A nanobody interface with a bacterial SCP2 domain-containing protein

The starting design was a 119-residue nanobody (VHH) modelled against a bacterial SCP2 domain-containing protein, of which the sequence shown may be a single domain. All structures and effects on binding were computed, not measured. Numbering is sequential along each chain rather than following an antibody scheme.

Target: MRGRPSGAGALRRRPDGKNKKEAGMPTVKETFEAMAGRFRADKAAGTNATIQYDVSGDGGGTWHAVIKDGACTVSAGAATNPNLTLQIAGQDWLDMLSGKQSGQMLFMSGKLKIKGDMGLAMKLGSLFQM

Starting design: QVKLEESGGGLVQAGRSLRLSCAASEHLSSFLAMGWFRQAPGKERESVAVIIISVGSTSYADSVKGRFTISRDNAKKTLYLQMNSLKPEDTAVYYCAAARDLWKPGISWGQGTQVTVSS

The predicted pose of the binder on its target:
Amino acid sequence: MRGRPSGAGALRRRPDGKNKKEAGMPTVKETFEAMAGRFRADKAAGTNATIQYDVSGDGGGTWHAVIKDGACTVSAGAATNPNLTLQIAGQDWLDMLSGKQSGQMLFMSGKLKIKGDMGLAMKLGSLFQM
Amino acid sequence: QVKLEESGGGLVQAGRSLRLSCAASEHLSSFLAMGWFRQAPGKERESVAVIIISVGSTSYADSVKGRFTISRDNAKKTLYLQMNSLKPEDTAVYYCAAARDLWKPGISWGQGTQVTVSS
């Protein structure tokens, strides 16, 4: 469908760095800008941690979330010593968040890499309503 | 909702062993990961051991490495924690936990089983 030359639906494969927004689909950057607002403080008792997200490919980048005292801030850039690092391509990230692809299947295929505190990784679905 | 039921806790002398079991109400393959967490009085609940169900890879807290082993029996829908060389510092309520996916509904928890290690 997206391979048609008619221009309906933005092409996904624009490697030149231009952000091409699909209809109804956020960019990678937009998902991180929204992440703190999806934080569930009521599920974060006892959690003080930093999570780094390394997102490869067009529209990618590095972001980190700091969870402390029931609050969450999300910033661009790498953290000094994150407790957990997730590594994933931008399209896989968007597919996972939208439900088009499961994190379990991405992990099994090597497309999602999880480094660090696996207990914290287990809590991600409780901590964020993405 | 999955039901997780822990057993195998109790009072044990330091240096001895215990094995905890967690019976799940459904096949373990429905989860990305399962694990054991613990909470001592006045402390935060902490991760002890986690297994990624599909591949069997494991992760342990530094304080238990070399002493504790997480495992599972898919046919019995049961997760285990073998706890060797127990120390008084291991005294806590131990909880079984399961996560279906990374960004899906949160952790399912058991009710917990008390482990008390006497010196």

The nanobody sat on a largely hydrophobic, methionine-rich surface. In CDR3, Trp103 lay among target residues including Tyr53, Trp93 and Phe128, Leu102 made a main-chain hydrogen bond with target Gly125, and Asp101 met the start of a target helix. CDR1 reached target Gln104 and Met122, while CDR2 covered target Phe107, Met108, Met118 and Met122. From the framework, Phe37 touched target Met122 and Glu44 touched target Gly46. Each mutant was made from, and compared with, the current lead, initially this design. All mutations were in the nanobody.

1. The mutation p.Asp101Pro replaced the CDR3 aspartate that hydrogen-bonded to the backbone of target Gly103 and Gln104. The model estimated that it diminished binding. Proline held no consistent contact and the nanobody adopted a different pose, perhaps because a ring without a polar group could not replace those bonds.

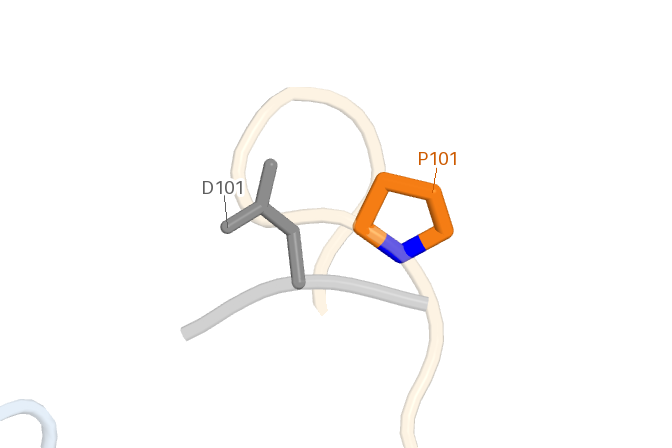
Close-up of p.Asp101Pro with the old binder laid onto the new pose, the old side chain gray and the new one orange; target residues, blue in these close-ups, are too distant to be drawn. Each close-up shows one of several predicted models, with close polar atoms joined by dashes; the text counts only contacts that most of the models share.

2. In CDR2, p.Ser54Tyr enlarged a residue resting against target Met108. This mutant was expected to bind on par with the current lead and was not retained. Tyrosine still touched Met108, suggesting that the ring had room but found no new partner.

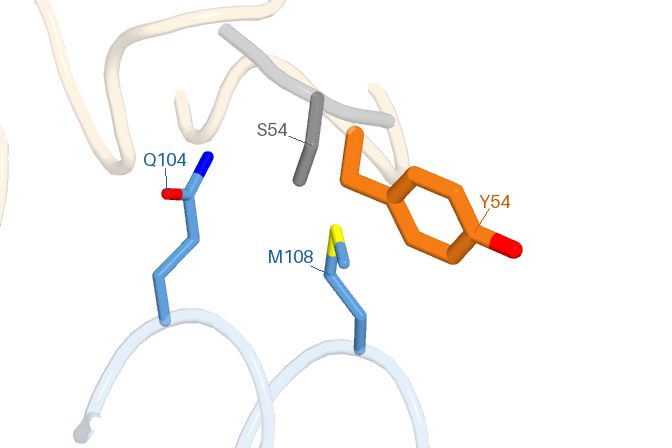
The p.Ser54Tyr site with target Gln104 and Met108.

3. The CDR1 leucine altered by p.Leu32Met lay against target Gln104. The resulting complex was predicted to be more stable, and the mutant became the current lead. Methionine kept Gln104 and also reached target Phe107, probably because its flexible, unbranched chain could extend to the aromatic ring. Contacts shifted in CDR3 as well, where Asp101 lost its bond to Gln104 and Trp103 traded target Trp93 for Leu86 and Leu112.

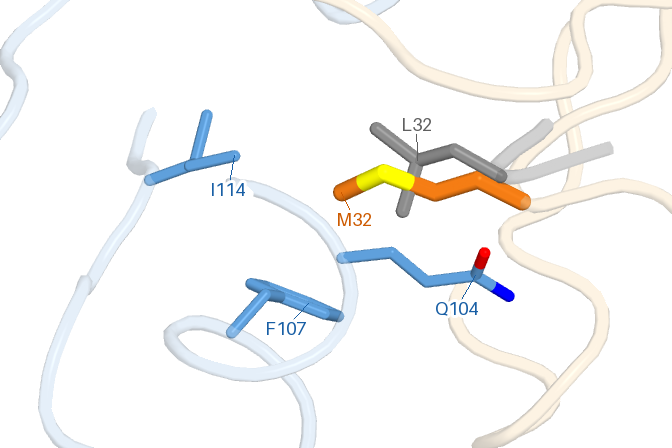
The p.Leu32Met site with target Gln104, Phe107 and Ile114.

4. At the base of CDR3, p.Ala97Ile replaced an alanine that only grazed target Met122. Applied to the current lead, it was computed to disfavor binding strongly. The nanobody could no longer be placed reliably, so contacts offered no explanation, although a bulky, branched residue may have crowded the foot of the loop.

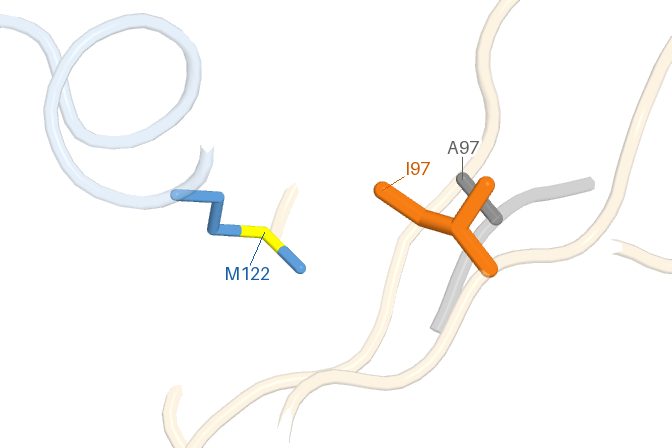
The p.Ala97Ile site with target Met122.

5. The mutation p.Ala33Met lengthened a CDR1 residue in contact with target Met122. Its predicted effect on binding was favorable, and it was carried forward in the current lead. Methionine touched both Ala121 and Met122 of the target, plausibly filling hydrophobic space that alanine had left empty. Nanobody Met32 gained a backbone hydrogen bond to target Gln104 and Asp101 recovered its own bond there, although Leu102 and Trp103 gave up some packing.

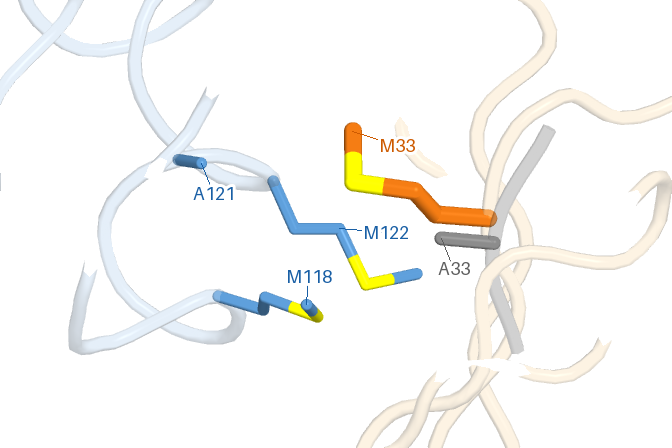
The p.Ala33Met site with target Met118, Ala121 and Met122.

6. In CDR3, p.Pro105Leu replaced a proline that brushed target Gly125, Ser126 and Met130. The model estimated little change in binding, and the current lead stood. Leucine found no lasting contact, while nanobody Lys104 and Ile107 gained hydrogen bonds to target Leu97 and Ser126, respectively. The loop apparently adjusted without net benefit.

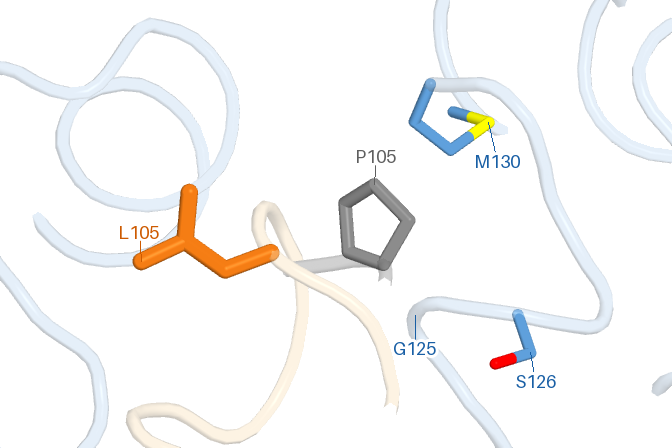
The p.Pro105Leu site with target Gly125, Ser126 and Met130.

7. The mutation p.Phe31Tyr added a hydroxyl to a CDR1 ring at the fringe of target Gln104. Predicted binding was comparable to that of the current lead, which was kept. Tyrosine was equally peripheral, so its hydroxyl presumably had little to engage.

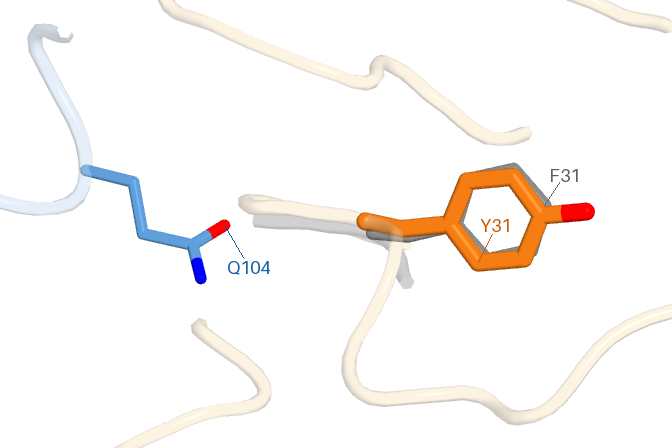
The p.Phe31Tyr site with target Gln104.

8. With p.Asp101Trp, an indole replaced the aspartate that now lay against target Ser102 and Gly103 and bonded to the backbone of Gly103 and Gln104. The modelled complex was far less stable. Tryptophan touched Gly103 without either bond, nanobody Met32 lost its bond to Gln104, and CDR2 Val55 lost contact with target Phe107. The large ring probably both removed a polar anchor and displaced neighboring loops.

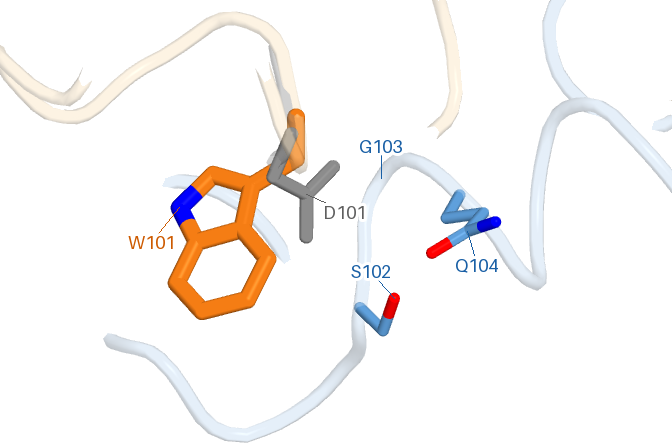
The p.Asp101Trp site with target Ser102, Gly103 and Gln104.

9. The mutation p.Leu102Val shortened a CDR3 side chain nestled against target Met96, Ala121 and Leu124. It was computed to be roughly binding-neutral and was not adopted. Valine lacked that packing but made the main-chain bond with target Gly125, while nanobody Met32 lost its bond to Gln104. The contacts did not explain why these losses cost so little.

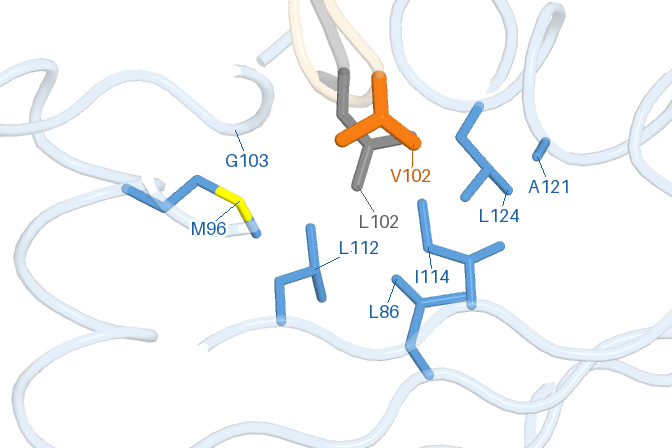
The p.Leu102Val site with nearby target residues including Met96, Ala121 and Leu124.

10. In CDR2, p.Val55Leu extended a valine resting on target Phe107. The predicted effect on binding was highly unfavorable. No dependable pose emerged, leaving the cause uncertain; the longer side chain may not have fitted beside the ring.

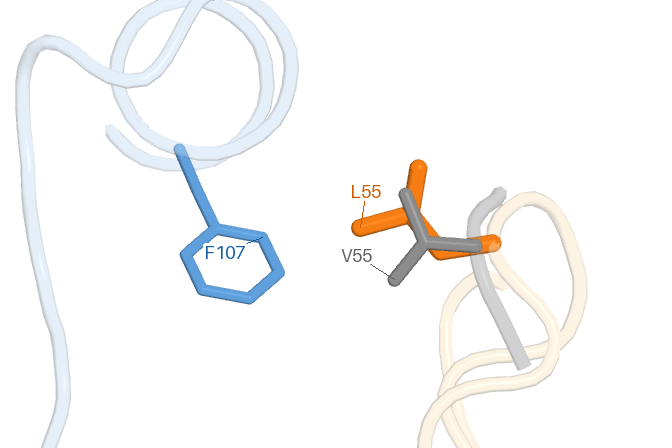
The p.Val55Leu site with target Phe107.

11. The mutation p.Asp101Asn kept the shape but removed the charge of the aspartate bonded to target Gly103 and Gln104. The model estimated that it weakened binding. Asparagine bonded only to Gly103, and nanobody Ser29 took over from Met32 in bonding to Gln104. A neutral amide was probably a poorer partner than a carboxylate for the exposed backbone NH groups at the start of a helix.

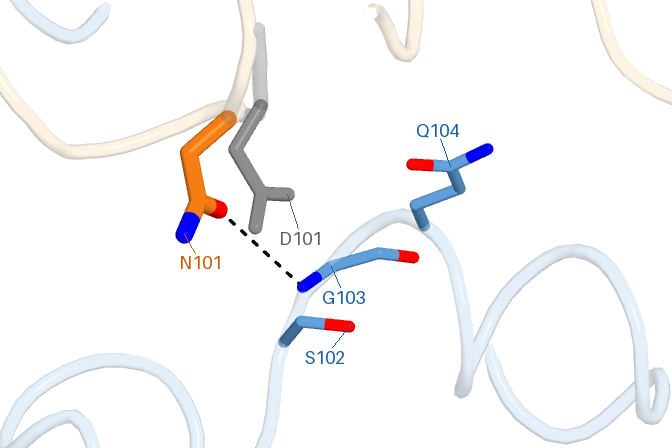
The p.Asp101Asn site with target Ser102, Gly103 and Gln104.

12. With p.Asp101Thr, a branched, hydroxyl-bearing residue replaced the same aspartate at target Ser102, Gly103 and Gln104. This mutant was expected to bind more weakly than the current lead. Threonine retained both hydrogen bonds, but the packing against Ser102 and Gly103 disappeared, as did the bond from nanobody Met32. Hydrogen bonding alone thus seemed insufficient without aspartate's charge and fit.

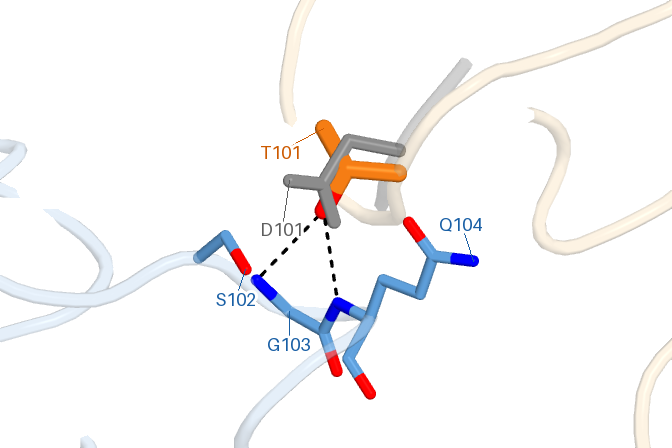
The p.Asp101Thr site with target Ser102, Gly103 and Gln104.

13. The mutation p.Met32Tyr replaced the CDR1 methionine that spanned target Gly103, Gln104 and Phe107 and made a backbone bond to Gln104. The complex was predicted to be much less stable. Tyrosine touched only Gln104, and nanobody Val55 parted from Phe107, although Met33 gained target Met118. A rigid ring apparently could not follow the path taken by methionine.

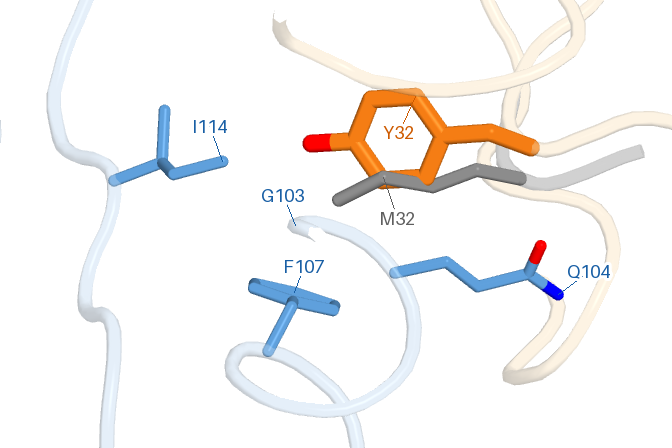
The p.Met32Tyr site with target Gly103, Gln104, Phe107 and Ile114.

14. In CDR3, p.Ala98Pro altered a residue in marginal contact with target Met122. It was computed neither to favor nor to disfavor binding appreciably, and the current lead was unchanged. Proline remained marginal, while nanobody Val55, Leu102 and Ile107 lost contact with target Phe107, Ala121 and Lys123, respectively. Why those losses were tolerated was unclear.

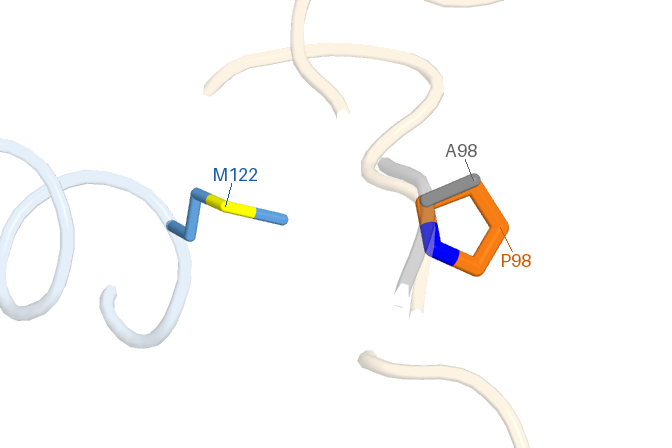
The p.Ala98Pro site with target Met122.

15. The mutation p.Asp101Ser shortened the residue bonded to the backbone of target Gly103 and Gln104. Its modelled effect on binding was unfavorable. Serine only skimmed these residues; nanobody Ser29 again replaced Met32 in bonding to Gln104, and Met33 gained target Met118. A short, uncharged side chain presumably anchored the helix end poorly.

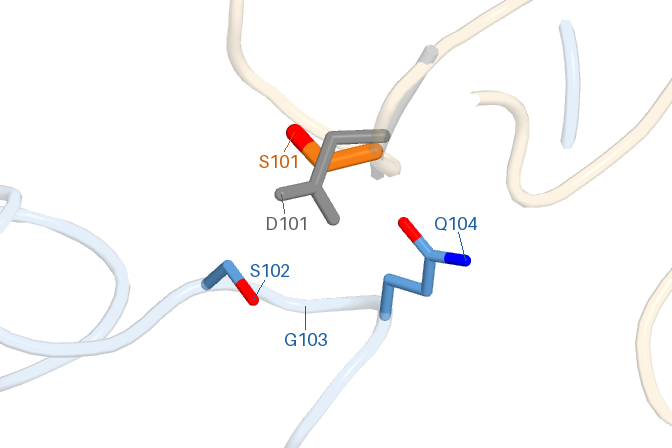
The p.Asp101Ser site with target Ser102, Gly103 and Gln104.

16. In CDR2, p.Ile52Leu moved the branch point of a side chain lying against target Phe107 and Met118. The model estimated that it sharply diminished binding. Leucine touched the same residues, so the contacts did not account for the result. Isoleucine's branching next to the backbone may have helped to shape the loop.

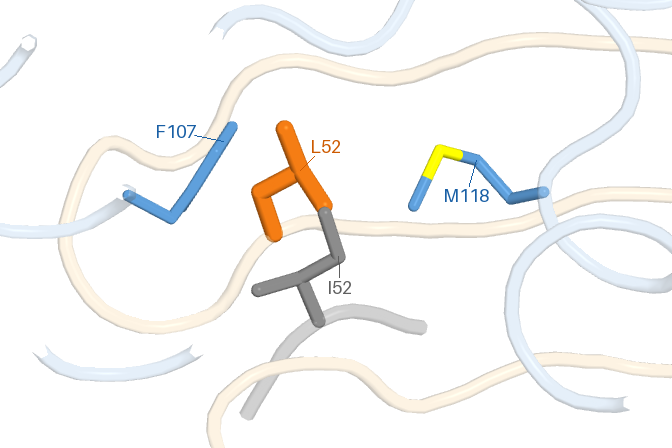
The p.Ile52Leu site with target Phe107 and Met118.

17. The mutation p.Leu102Asp placed a carboxylate where leucine met target Met96, Ala121 and Leu124. This mutant was expected to bind far more weakly than the current lead. Its position on the target could not be established. Since valine had been tolerated, the likely cause was a charge in nonpolar surroundings rather than reduced size.

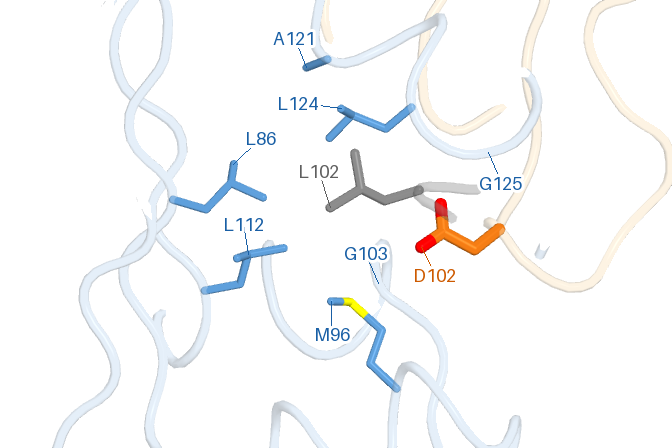
The p.Leu102Asp mutant laid onto the earlier design's pose, with target residues including Met96, Ala121, Leu124 and Gly125.

18. In CDR3, p.Trp103Tyr exchanged the aromatic residue enclosed by target Met35, Tyr53, Trp93, Met96, Leu97, Leu124, Phe128 and Met130. The resulting complex was predicted to be more stable, and the mutant became the current lead. Tyrosine gave up Met35 and Met96 but kept the other hydrophobic partners and hydrogen-bonded to target Tyr53. Its hydroxyl probably satisfied a polar group within an otherwise greasy pocket.

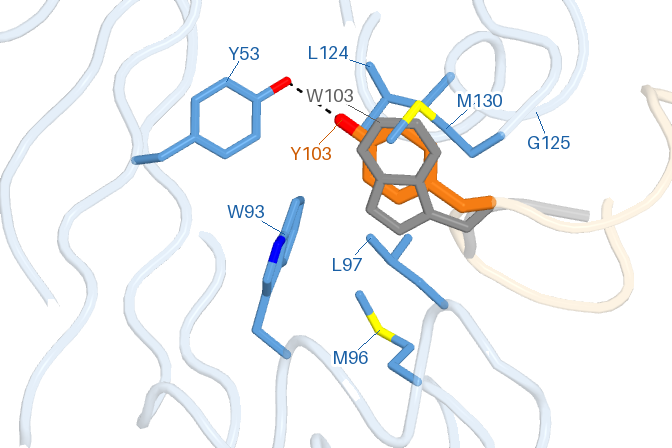
The p.Trp103Tyr site with target residues including Tyr53, Trp93, Leu97, Leu124 and Met130.

The best design overall combined p.Leu32Met, p.Ala33Met and p.Trp103Tyr. Its interface was modelled with confidence, and it was predicted to bind far better than the starting design.

Final design: QVKLEESGGGLVQAGRSLRLSCAASEHLSSFMMMGWFRQAPGKERESVAVIIISVGSTSYADSVKGRFTISRDNAKKTLYLQMNSLKPEDTAVYYCAAARDLYKPGISWGQGTQVTVSS

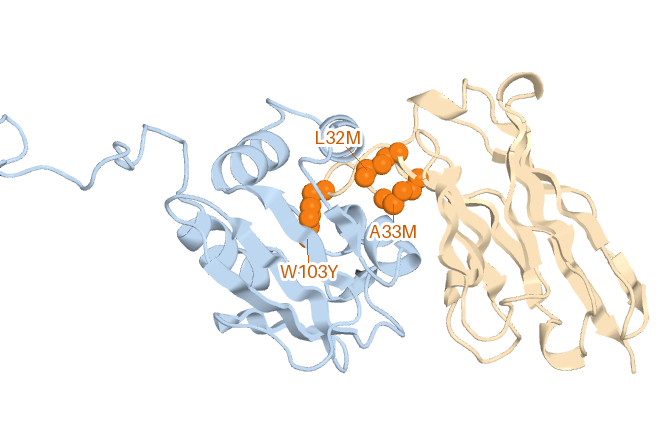
The whole final complex, with the target pale blue, the binder pale orange and the side chains that differ from the start as orange spheres.

Taken together, the predictions favored a hydrophobic interface held by well-placed polar groups. In CDR3, they favored tyrosine at 103, filling the pocket and bonding to target Tyr53; a nonpolar residue at 102, with its main chain bonded to target Gly125; and aspartate at 101, facing the target helix that begins at Gly103. In CDR1, flexible methionines were preferred at 32, reaching target Phe107, and at 33, covering target Ala121 and Met122. In CDR2, the β-branched Ile52 and Val55 were best kept against target Phe107. The substitutions tested at nanobody positions 31, 54, 98 and 105 offered no predicted gain. The changes to avoid were loss of Asp101, a negative charge at 102, a rigid ring at 32, added bulk at 97, and leucine at 52 or 55, however conservative it appeared.